The starting design is an antibody Fv set against a zinc-finger domain-containing protein from Eubacteriales. All structures and outcomes here are computed, and none has been tested by experiment.

Target: MGKTFCRRCLMDEVLGEAEYVHMKEYISAIDDYIKTSEEEYEKRLSICKECDSLINGMCKLCGCFVEIRAAVKTNYCPNKNKYW

Starting design: VH: EVQLQESGPSLVKPSQTLSLTCSVTGDPSEEEAWSWIRKFPGNKLEYMGYIGSNGFAYYHPSLKSRISITRDTSKNQHYLQLSSVTTEDTATYYCANRMGDYWGEGTLVTVSA VL: DIVLTQSPATLSVTPGDSVSLSCRASQSIRKKLHWYQQKSHESPRLLIKYATTRASGIPSRFSGSGSGTDFTLSINSVETEDFGMYFCQQDKQLPLTFGGGTKLEIK

Backbone model:
């Protein structure tokens, strides 16, 4: 474990500052009815951040930014093992 | 079994837009990401980009100004558009899933006056 | 960009020979390297994923090894159906890149 896990660093490698702000605004605008609770969201992201399928902020299985996919409570990990 | 097939013109003139369709059959996963890859004369492969299940696309930086990858989930199709083509865009174009398990047969596109 | 260098460019062998194909990455890609075969007039076929794991349906004469920057595809007892092009591809970071390929041909 040499390094503190950094959510922003993950998105920053793929996106510039302006695009990162737009991504965060998109997530914040998700209807509360369908939005993942903050506790479950952080759990999902911690799993994705250690996953071999993560490449530049995206899951290679579905091609989705993990921060967006995890933010919708009815979404699930696309891996056969359903890590979340 | 999932099957992919490319379709589109085999000859395109310089400065035009190359448009290809990938049709997917055999009950593909709705969560799949779909890629476009091309093979140049001389056996050089280039990973052009892919589109995720949520409609977000990734593009190779060298193509970013002139490439578009889109999808129509209801038709199980995804599309490549490459604008302002030159003879250097002559290649065999393949669609595939992002994981590389399924590939189309490929379609040769020649860019020539 | 991560550059993948494959060697040799061409490898001439007799069926029954065992061969090794090299792929070298310009920086560490850990085990996020995949191998593809492409025969004449066919689409690429995934052989090995994550450096060492055979893809579904791939004969056991194909094996992969390596980690970091140096990777090897081995074919024990080459069969006539194995002649064609072999490409490595890295999946560690974008842009995704391929090696230049090794042509396996009959001597």
């Amino acid at each position: 474990m040499g390094k503190t896990f950094c959510r922003r660093c993950l998105m920053d490698e793929v996106l510039g500052e302006a695009e990162y702000v737009h991504m965060k605004e998109y997530i914040s605008a998700i209807d509360d009815y369908i939005k993942t609770s903050e506790e479950e969201y952080e759990k999902r992201l911690s799993i994705c951040k250690e996953c071999d399928s993560l490449i530049n902020g995206m899951c290679k299985l579905c091609g989705c930014f993990v921060e967006i996919r995890a933010a919708v409570k009815t979404n699930y990990c696309p891996n056969k093992n359903k890590y979340w | 079994e999932v099957q992919l097939q490319e379709s589109g013109p085999s000859l395109v003139k310089p400065s035009q837009t190359l448009s290809l369709t990938c049709s997917v059959t055999g009950d593909p996963s709705e969560e799949e990401a779909w890629s476009w890859i091309r093979k140049f004369p001389g056996n050089k492969l280039e990973y052009m980009g892919y589109i995720g299940s949520n409609g977000f696309a990734y593009y190779h930086p060298s193509l970013k100004s002139r490439i578009s990858i889109t999808r129509d989930t209801s038709k199980n199709q995804h599309y490549l558009q490459l604008s302002s083509v030159t003879t250097e865009d002559t290649a065999t174009y393949y669609c595939a899933n992002r994981m590389g398990d399924y590939w189309g047969e490929g379609t040769l596109v020649t860019v020539s006056a | 960009d991560i550059v993948l260098t494959q060697s040799p460019a061409t490898l001439s062998v007799t069926p029954g020979d065992s061969v090794s194909l090299s792929c070298r990455a310009s920086q560490s890609i850990r085990k996020k390297l995949h191998w593809y075969q492409q025969k004449s007039h066919e689409s690429p076929r995934l052989l090995i994923k994550y450096a060492t794991t055979r893809a579904s349906g791939i004969p056991s004469r194909f094996s992969g090894s390596g980690s970091g920057t140096d990777f090897t595809l081995s074919i024990n007892s080459v069969e006539t159906e194995d002649f064609g092009m072999y490409f490595c591809q890295q999946d560690k970071q974008l842009p995704l890149t391929f090696g230049g390929g090794t042509k396996l041909e009959i001597k």

Heavy and light chain residues carry H: and L:, target residues have no prefix, and numbering is sequential along each chain.

The Fv sits mainly on target loops from Asp52 to Phe65. Lys60 forms a salt bridge with L:Asp91, hydrogen-bonds to L:His34 and L:Tyr50, and lies against H:Arg98 and H:Met99. CDR-H2 covers Met58 and Cys62 through Phe65, L:Leu94 rests on Ile55 and Asn56, and H:Glu31 pairs with Arg69 in a helix.

Step 1, H:R98M, is predicted to be beneficial. The CDR-H3 arginine holds a positive charge near Lys60, whereas methionine keeps the packing and presumably relieves the repulsion. Backbone hydrogen bonds appear from H:Ala33 to Leu61 and from L:Lys32 to Leu54, while L:Tyr50 trades its Lys60 bond for contact with Asp52. This becomes the running best.

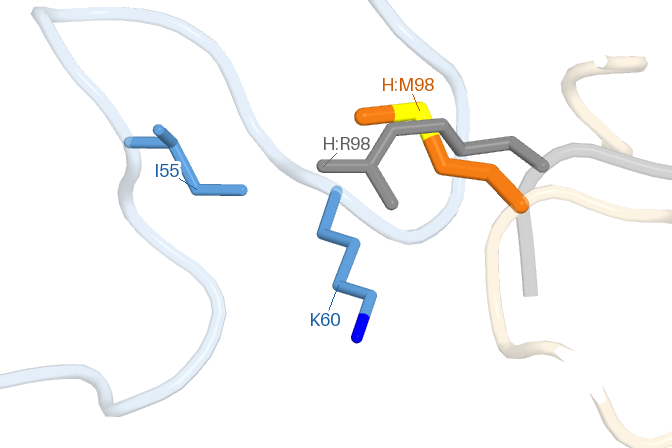
H:R98M beside Ile55 and Lys60, with the old side chain gray, the new one orange and target residues blue. Only one of the repeated predictions is pictured each time, with dashes for its possible hydrogen bonds; some don't hold up in repeat predictions, and the text doesn't count them.

In step 2, H:E32Y + H:N54D + L:Q93N outperforms the running best in silico. H:Asp54 lies against Cys64 as the asparagine did, H:Tyr32 only grazes Leu61 and Cys62, and L:Asn93 stays at the fringe of Ile55 and Asn56. H:Tyr50 loses contact with Met58. The contacts do not explain the gain, and all three swaps carry forward together.

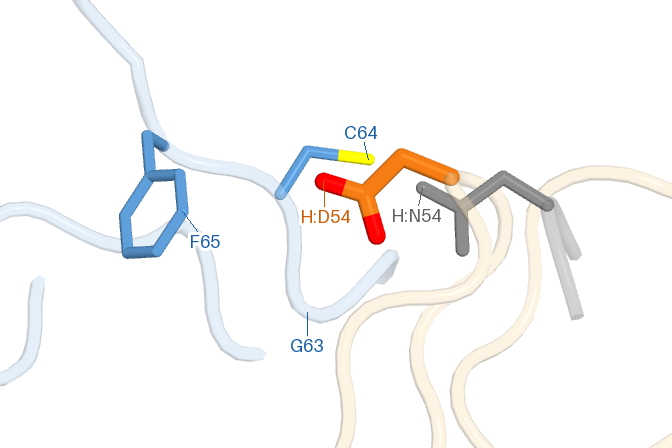
H:N54D with Gly63, Cys64 and Phe65.

Step 3 is H:Y32M + H:F56N + L:Y50H, and predicted affinity decreases. In CDR-H2, H:Phe56 lies against Arg7 and Phe65 at this stage, but the small, polar asparagine finds no lasting partner. L:His50 still touches Asp52 without the tyrosine's hydrogen bond to its backbone, and H:Met32 remains peripheral. Either loss could contribute, and the set is dropped.

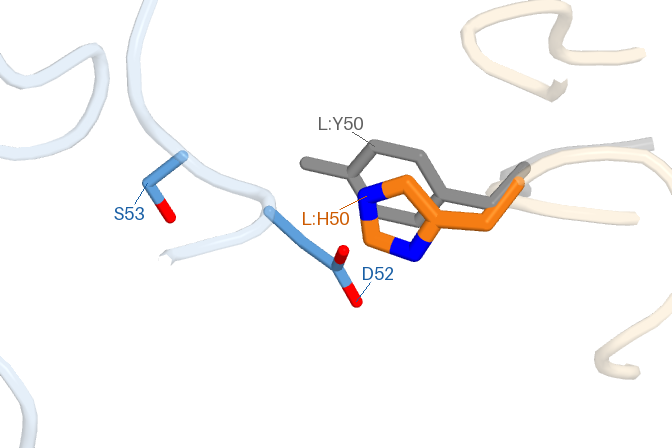
L:Y50H near Asp52 and Ser53.

Step 4, H:Y50F + L:K92V, is predicted to stabilize the complex. Without the hydroxyl, the CDR-H2 ring keeps Gly63 and also reaches Met58, a nonpolar partner that plausibly suits phenylalanine. In CDR-L3, valine only brushes Ile55, where lysine brushes Ile55 and Asn56. The pair joins the running best, with the credit undivided.

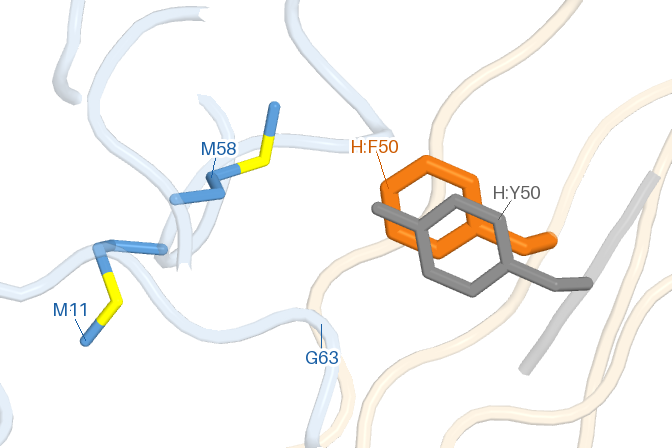
H:Y50F among Met11, Met58 and Gly63.

With H:F50L + L:L96V, step 5 underperforms in silico. H:Leu50 holds Met58 but loses Gly63, and L:Val96 loses the leucine's faint contact with Lys60. H:Phe56 also leaves Met58 for Arg7. A flat ring may cover the exposed glycine backbone better than a branched chain, though both swaps remove bulk. Neither is kept.

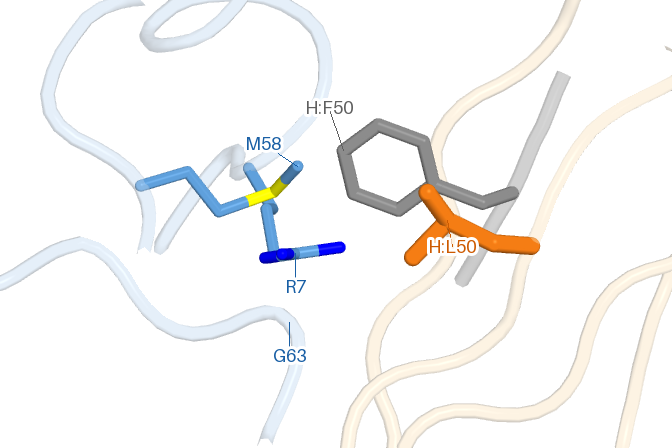
H:F50L with Arg7, Met58 and Gly63.

Step 6, H:S29D + H:F56R, is predicted to be neutral. H:29 stays off the target. Arginine gives up the phenylalanine's packing on Met58 and Phe65 and just skims Met23 and Ile68. The Fv shifts, and H:Glu31 loses a hydrogen bond that it makes to Tyr76 in the running best. H:Tyr58 takes over Met58 and Phe65, which may compensate. The running best stands.

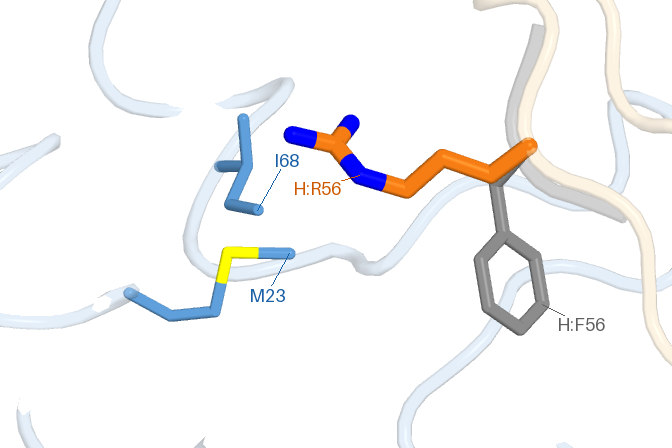
H:F56R near Met23 and Ile68, with the old binder laid onto the new pose.

In step 7, H:F56V + L:D91Q is predicted to be deleterious. Valine touches Arg7 in place of Met58 and Phe65. Glutamine hydrogen-bonds to Lys60 but, being uncharged, cannot replace the aspartate's salt bridge. Lost ring packing and lost charge pairing are both plausible causes, and the swaps are discarded.

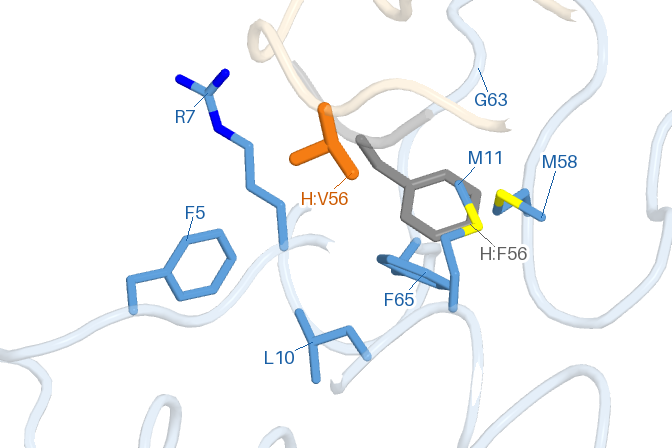
H:F56V with Arg7, Met11, Met58, Gly63 and Phe65 among the surrounding residues.

Step 8 tries H:F50Y + H:S53A, which is predicted to destabilize the complex. The restored tyrosine gains a hydrogen bond to the Gly63 backbone but loses Met58. Alanine preserves the serine's main-chain bond to Cys62. Together with step 4, this suggests that Met58 packing is worth more than the hydroxyl's bond, although neither step isolates H:50. Both swaps are dropped.

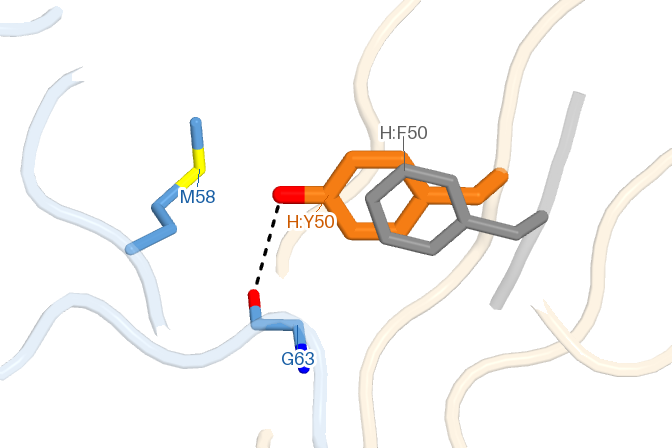
H:F50Y beside Met58 and Gly63.

For step 9, H:G52S + H:F56R, predicted affinity is about unchanged. Glycine hardly reaches Cys62 and Gly63, while serine settles against Gly63 and Cys64. H:Arg56 loses Met58 but keeps Phe65 and hydrogen-bonds to the Gly63 backbone. Its long side chain may supply enough packing to stand in for the ring. The pair is not adopted.

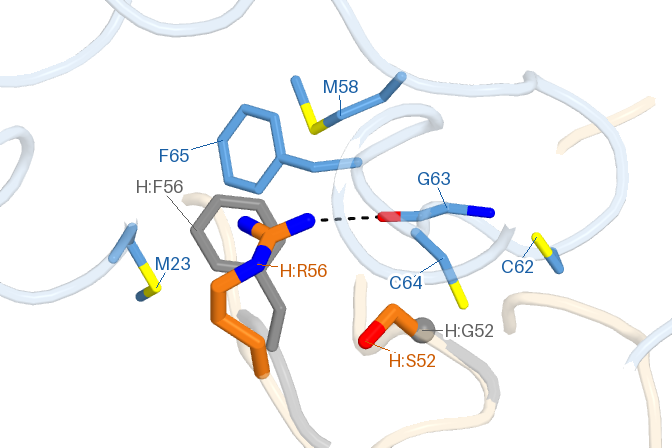
H:G52S + H:F56R near Met58, Gly63, Cys64 and Phe65, with the old binder laid onto the new pose.

Step 10, H:G52S alone, is predicted to be neutral. Serine again contacts Gly63 and Cys64, so a small side chain appears to fit without helping. By inference, the arginine in step 9 is roughly neutral too. The running best keeps glycine.

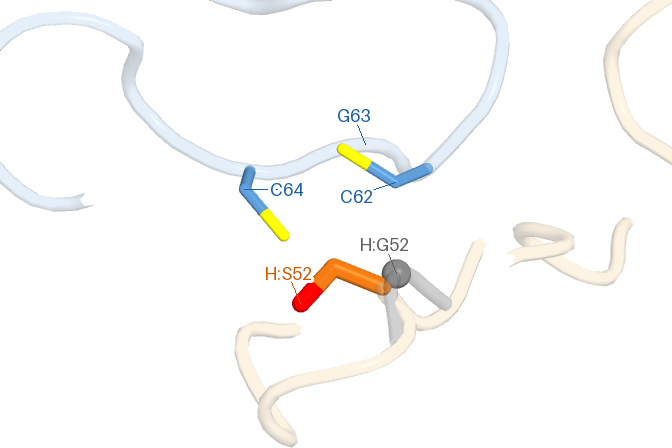
H:G52S against Cys62, Gly63 and Cys64.

Step 11, H:Y32E + L:K32H + L:V92K, underperforms in silico. In CDR-L1, lysine hydrogen-bonds to the backbones of Asp52 and Leu54, and the shorter histidine retains only Asp52. The other swaps restore starting residues at the rim. H:Glu31 loses Tyr76 and H:Phe56 loses Met58, and a new salt bridge from L:Lys31 to Asp52 apparently fails to compensate. Nothing carries forward.

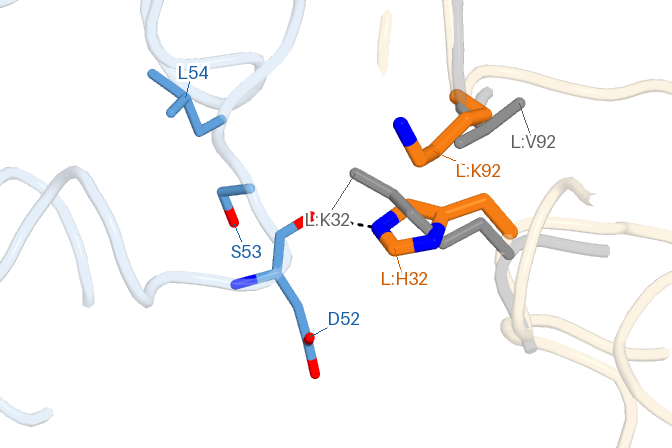
L:K32H + L:V92K, showing Asp52, Ser53 and Leu54.

With H:G52V + L:K32F + L:L94H in step 12, predicted affinity decreases sharply. The variant has no reliable placement on the target, so its contacts cannot be read. Valine might crowd Cys62 and Gly63, phenylalanine cannot donate the lysine's hydrogen bonds, and histidine may suit Ile55 less than leucine does. These remain guesses, and the set is rejected.

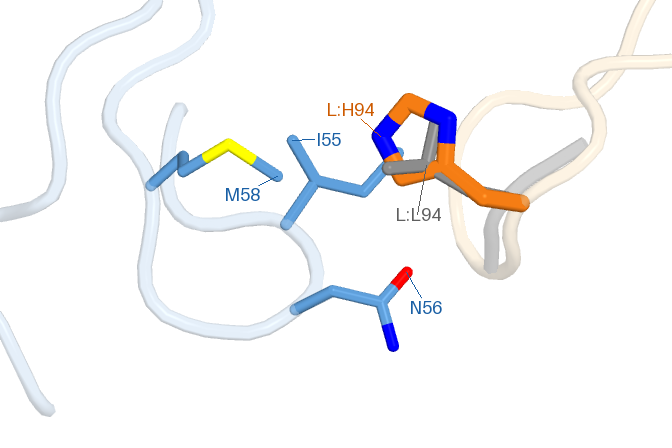
L:L94H near Ile55, Asn56 and Met58, with the variant laid onto the earlier design's pose.

Step 13, H:F50I + H:Y59E + L:L94E, is predicted to be strongly deleterious. H:Ile50 holds neither Met58 nor Gly63. L:Glu94 only skims Met58, losing the leucine's packing on Ile55 and Asn56 and its backbone bond to Asn56. H:59, previously off the target, now grazes Arg8. The Fv moves, and H:Phe56 loses Met58 and Phe65. The breakup of this nonpolar packing is a likely cause, and no swap is kept.

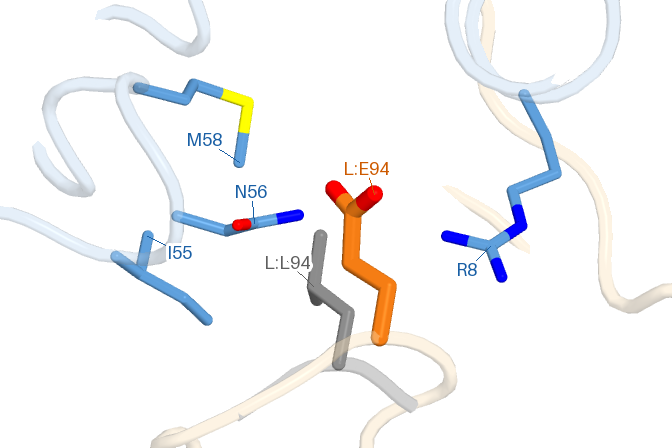
L:L94E with Arg8, Ile55, Asn56 and Met58.

Step 14, H:Y58F + L:Q27L, performs about level with the running best in silico. Neither position keeps contact with the target before or after, which probably explains the indifference. The running best is unchanged.

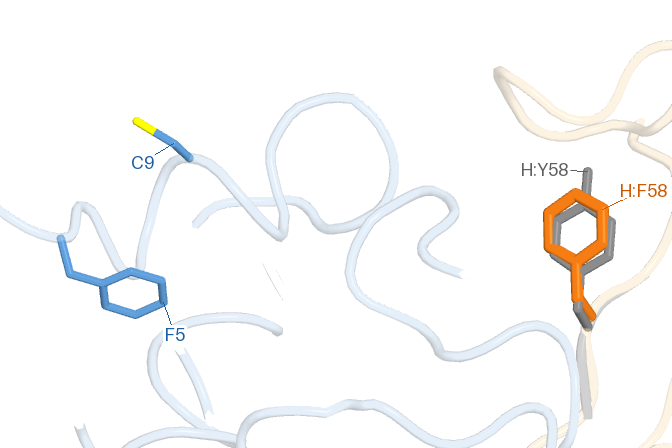
H:Y58F with Phe5 and Cys9.

In step 15, H:A33G + H:Y59V + L:Y50F is predicted to destabilize the complex severely. In CDR-H1, glycine keeps the main-chain bond to Leu61 but lacks the methyl group that rests on Cys62. H:Val59 is off the target, L:Phe50 touches Asp52 as tyrosine does, and H:Phe56 loses Met58. These contacts do not fully explain so large a drop; a looser loop or disturbed packing within the Fv may contribute. The set is dropped.

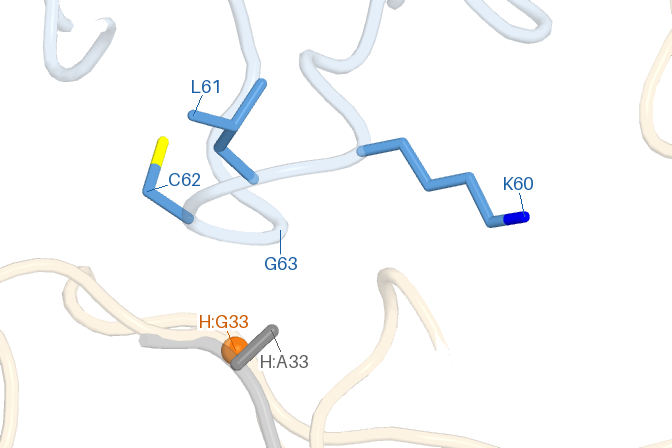
H:A33G beside Lys60, Leu61, Cys62 and Gly63.

The overall best is the step 4 design, carrying H:E32Y + H:Y50F + H:N54D + H:R98M + L:K92V + L:Q93N. It far outperforms the start in silico, though confidence in its predicted interface is only moderate.

Best design: VH: EVQLQESGPSLVKPSQTLSLTCSVTGDPSEEYAWSWIRKFPGNKLEYMGFIGSDGFAYYHPSLKSRISITRDTSKNQHYLQLSSVTTEDTATYYCANMMGDYWGEGTLVTVSA VL: DIVLTQSPATLSVTPGDSVSLSCRASQSIRKKLHWYQQKSHESPRLLIKYATTRASGIPSRFSGSGSGTDFTLSINSVETEDFGMYFCQQDVNLPLTFGGGTKLEIK

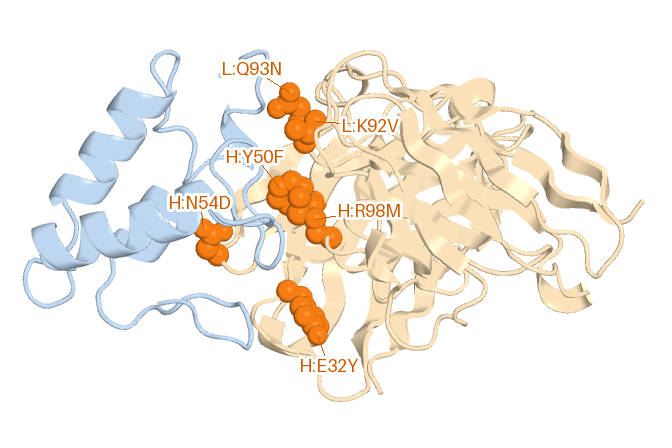
The whole complex, with the target pale blue, the binder pale orange and side chains that differ from the start as orange spheres.

For this target, the predictions favor surrounding Lys60 with nonpolar chains at H:98 and H:99 and a negative charge at L:91. Replacing arginine with methionine at H:98 is the only gain traced to a single swap. Around Met58, Gly63 and Phe65, they favor phenylalanine at H:50 and a large side chain, phenylalanine or arginine, at H:56, with glycine or serine at H:52.

The best model also uses H:Ala33 and H:Ser53 for main-chain bonds to Leu61 and Cys62, L:Lys32 for the Asp52 and Leu54 backbones, and L:Leu94 for Ile55 and Asn56. At the edges, H:Asp54 meets Cys64, L:Tyr50 meets Asp52, and H:Glu31 reaches Arg69 and Tyr76.

The predictions argue against a positive charge at H:98. More tentatively, since the swaps come in groups, they disfavor aliphatic residues at H:50, small ones at H:56, polar ones at L:94, glycine at H:33, and the loss of L:Asp91 or L:Lys32. H:Tyr59 also merits caution despite lying off the target, as both variants that replace it fall sharply in predicted affinity.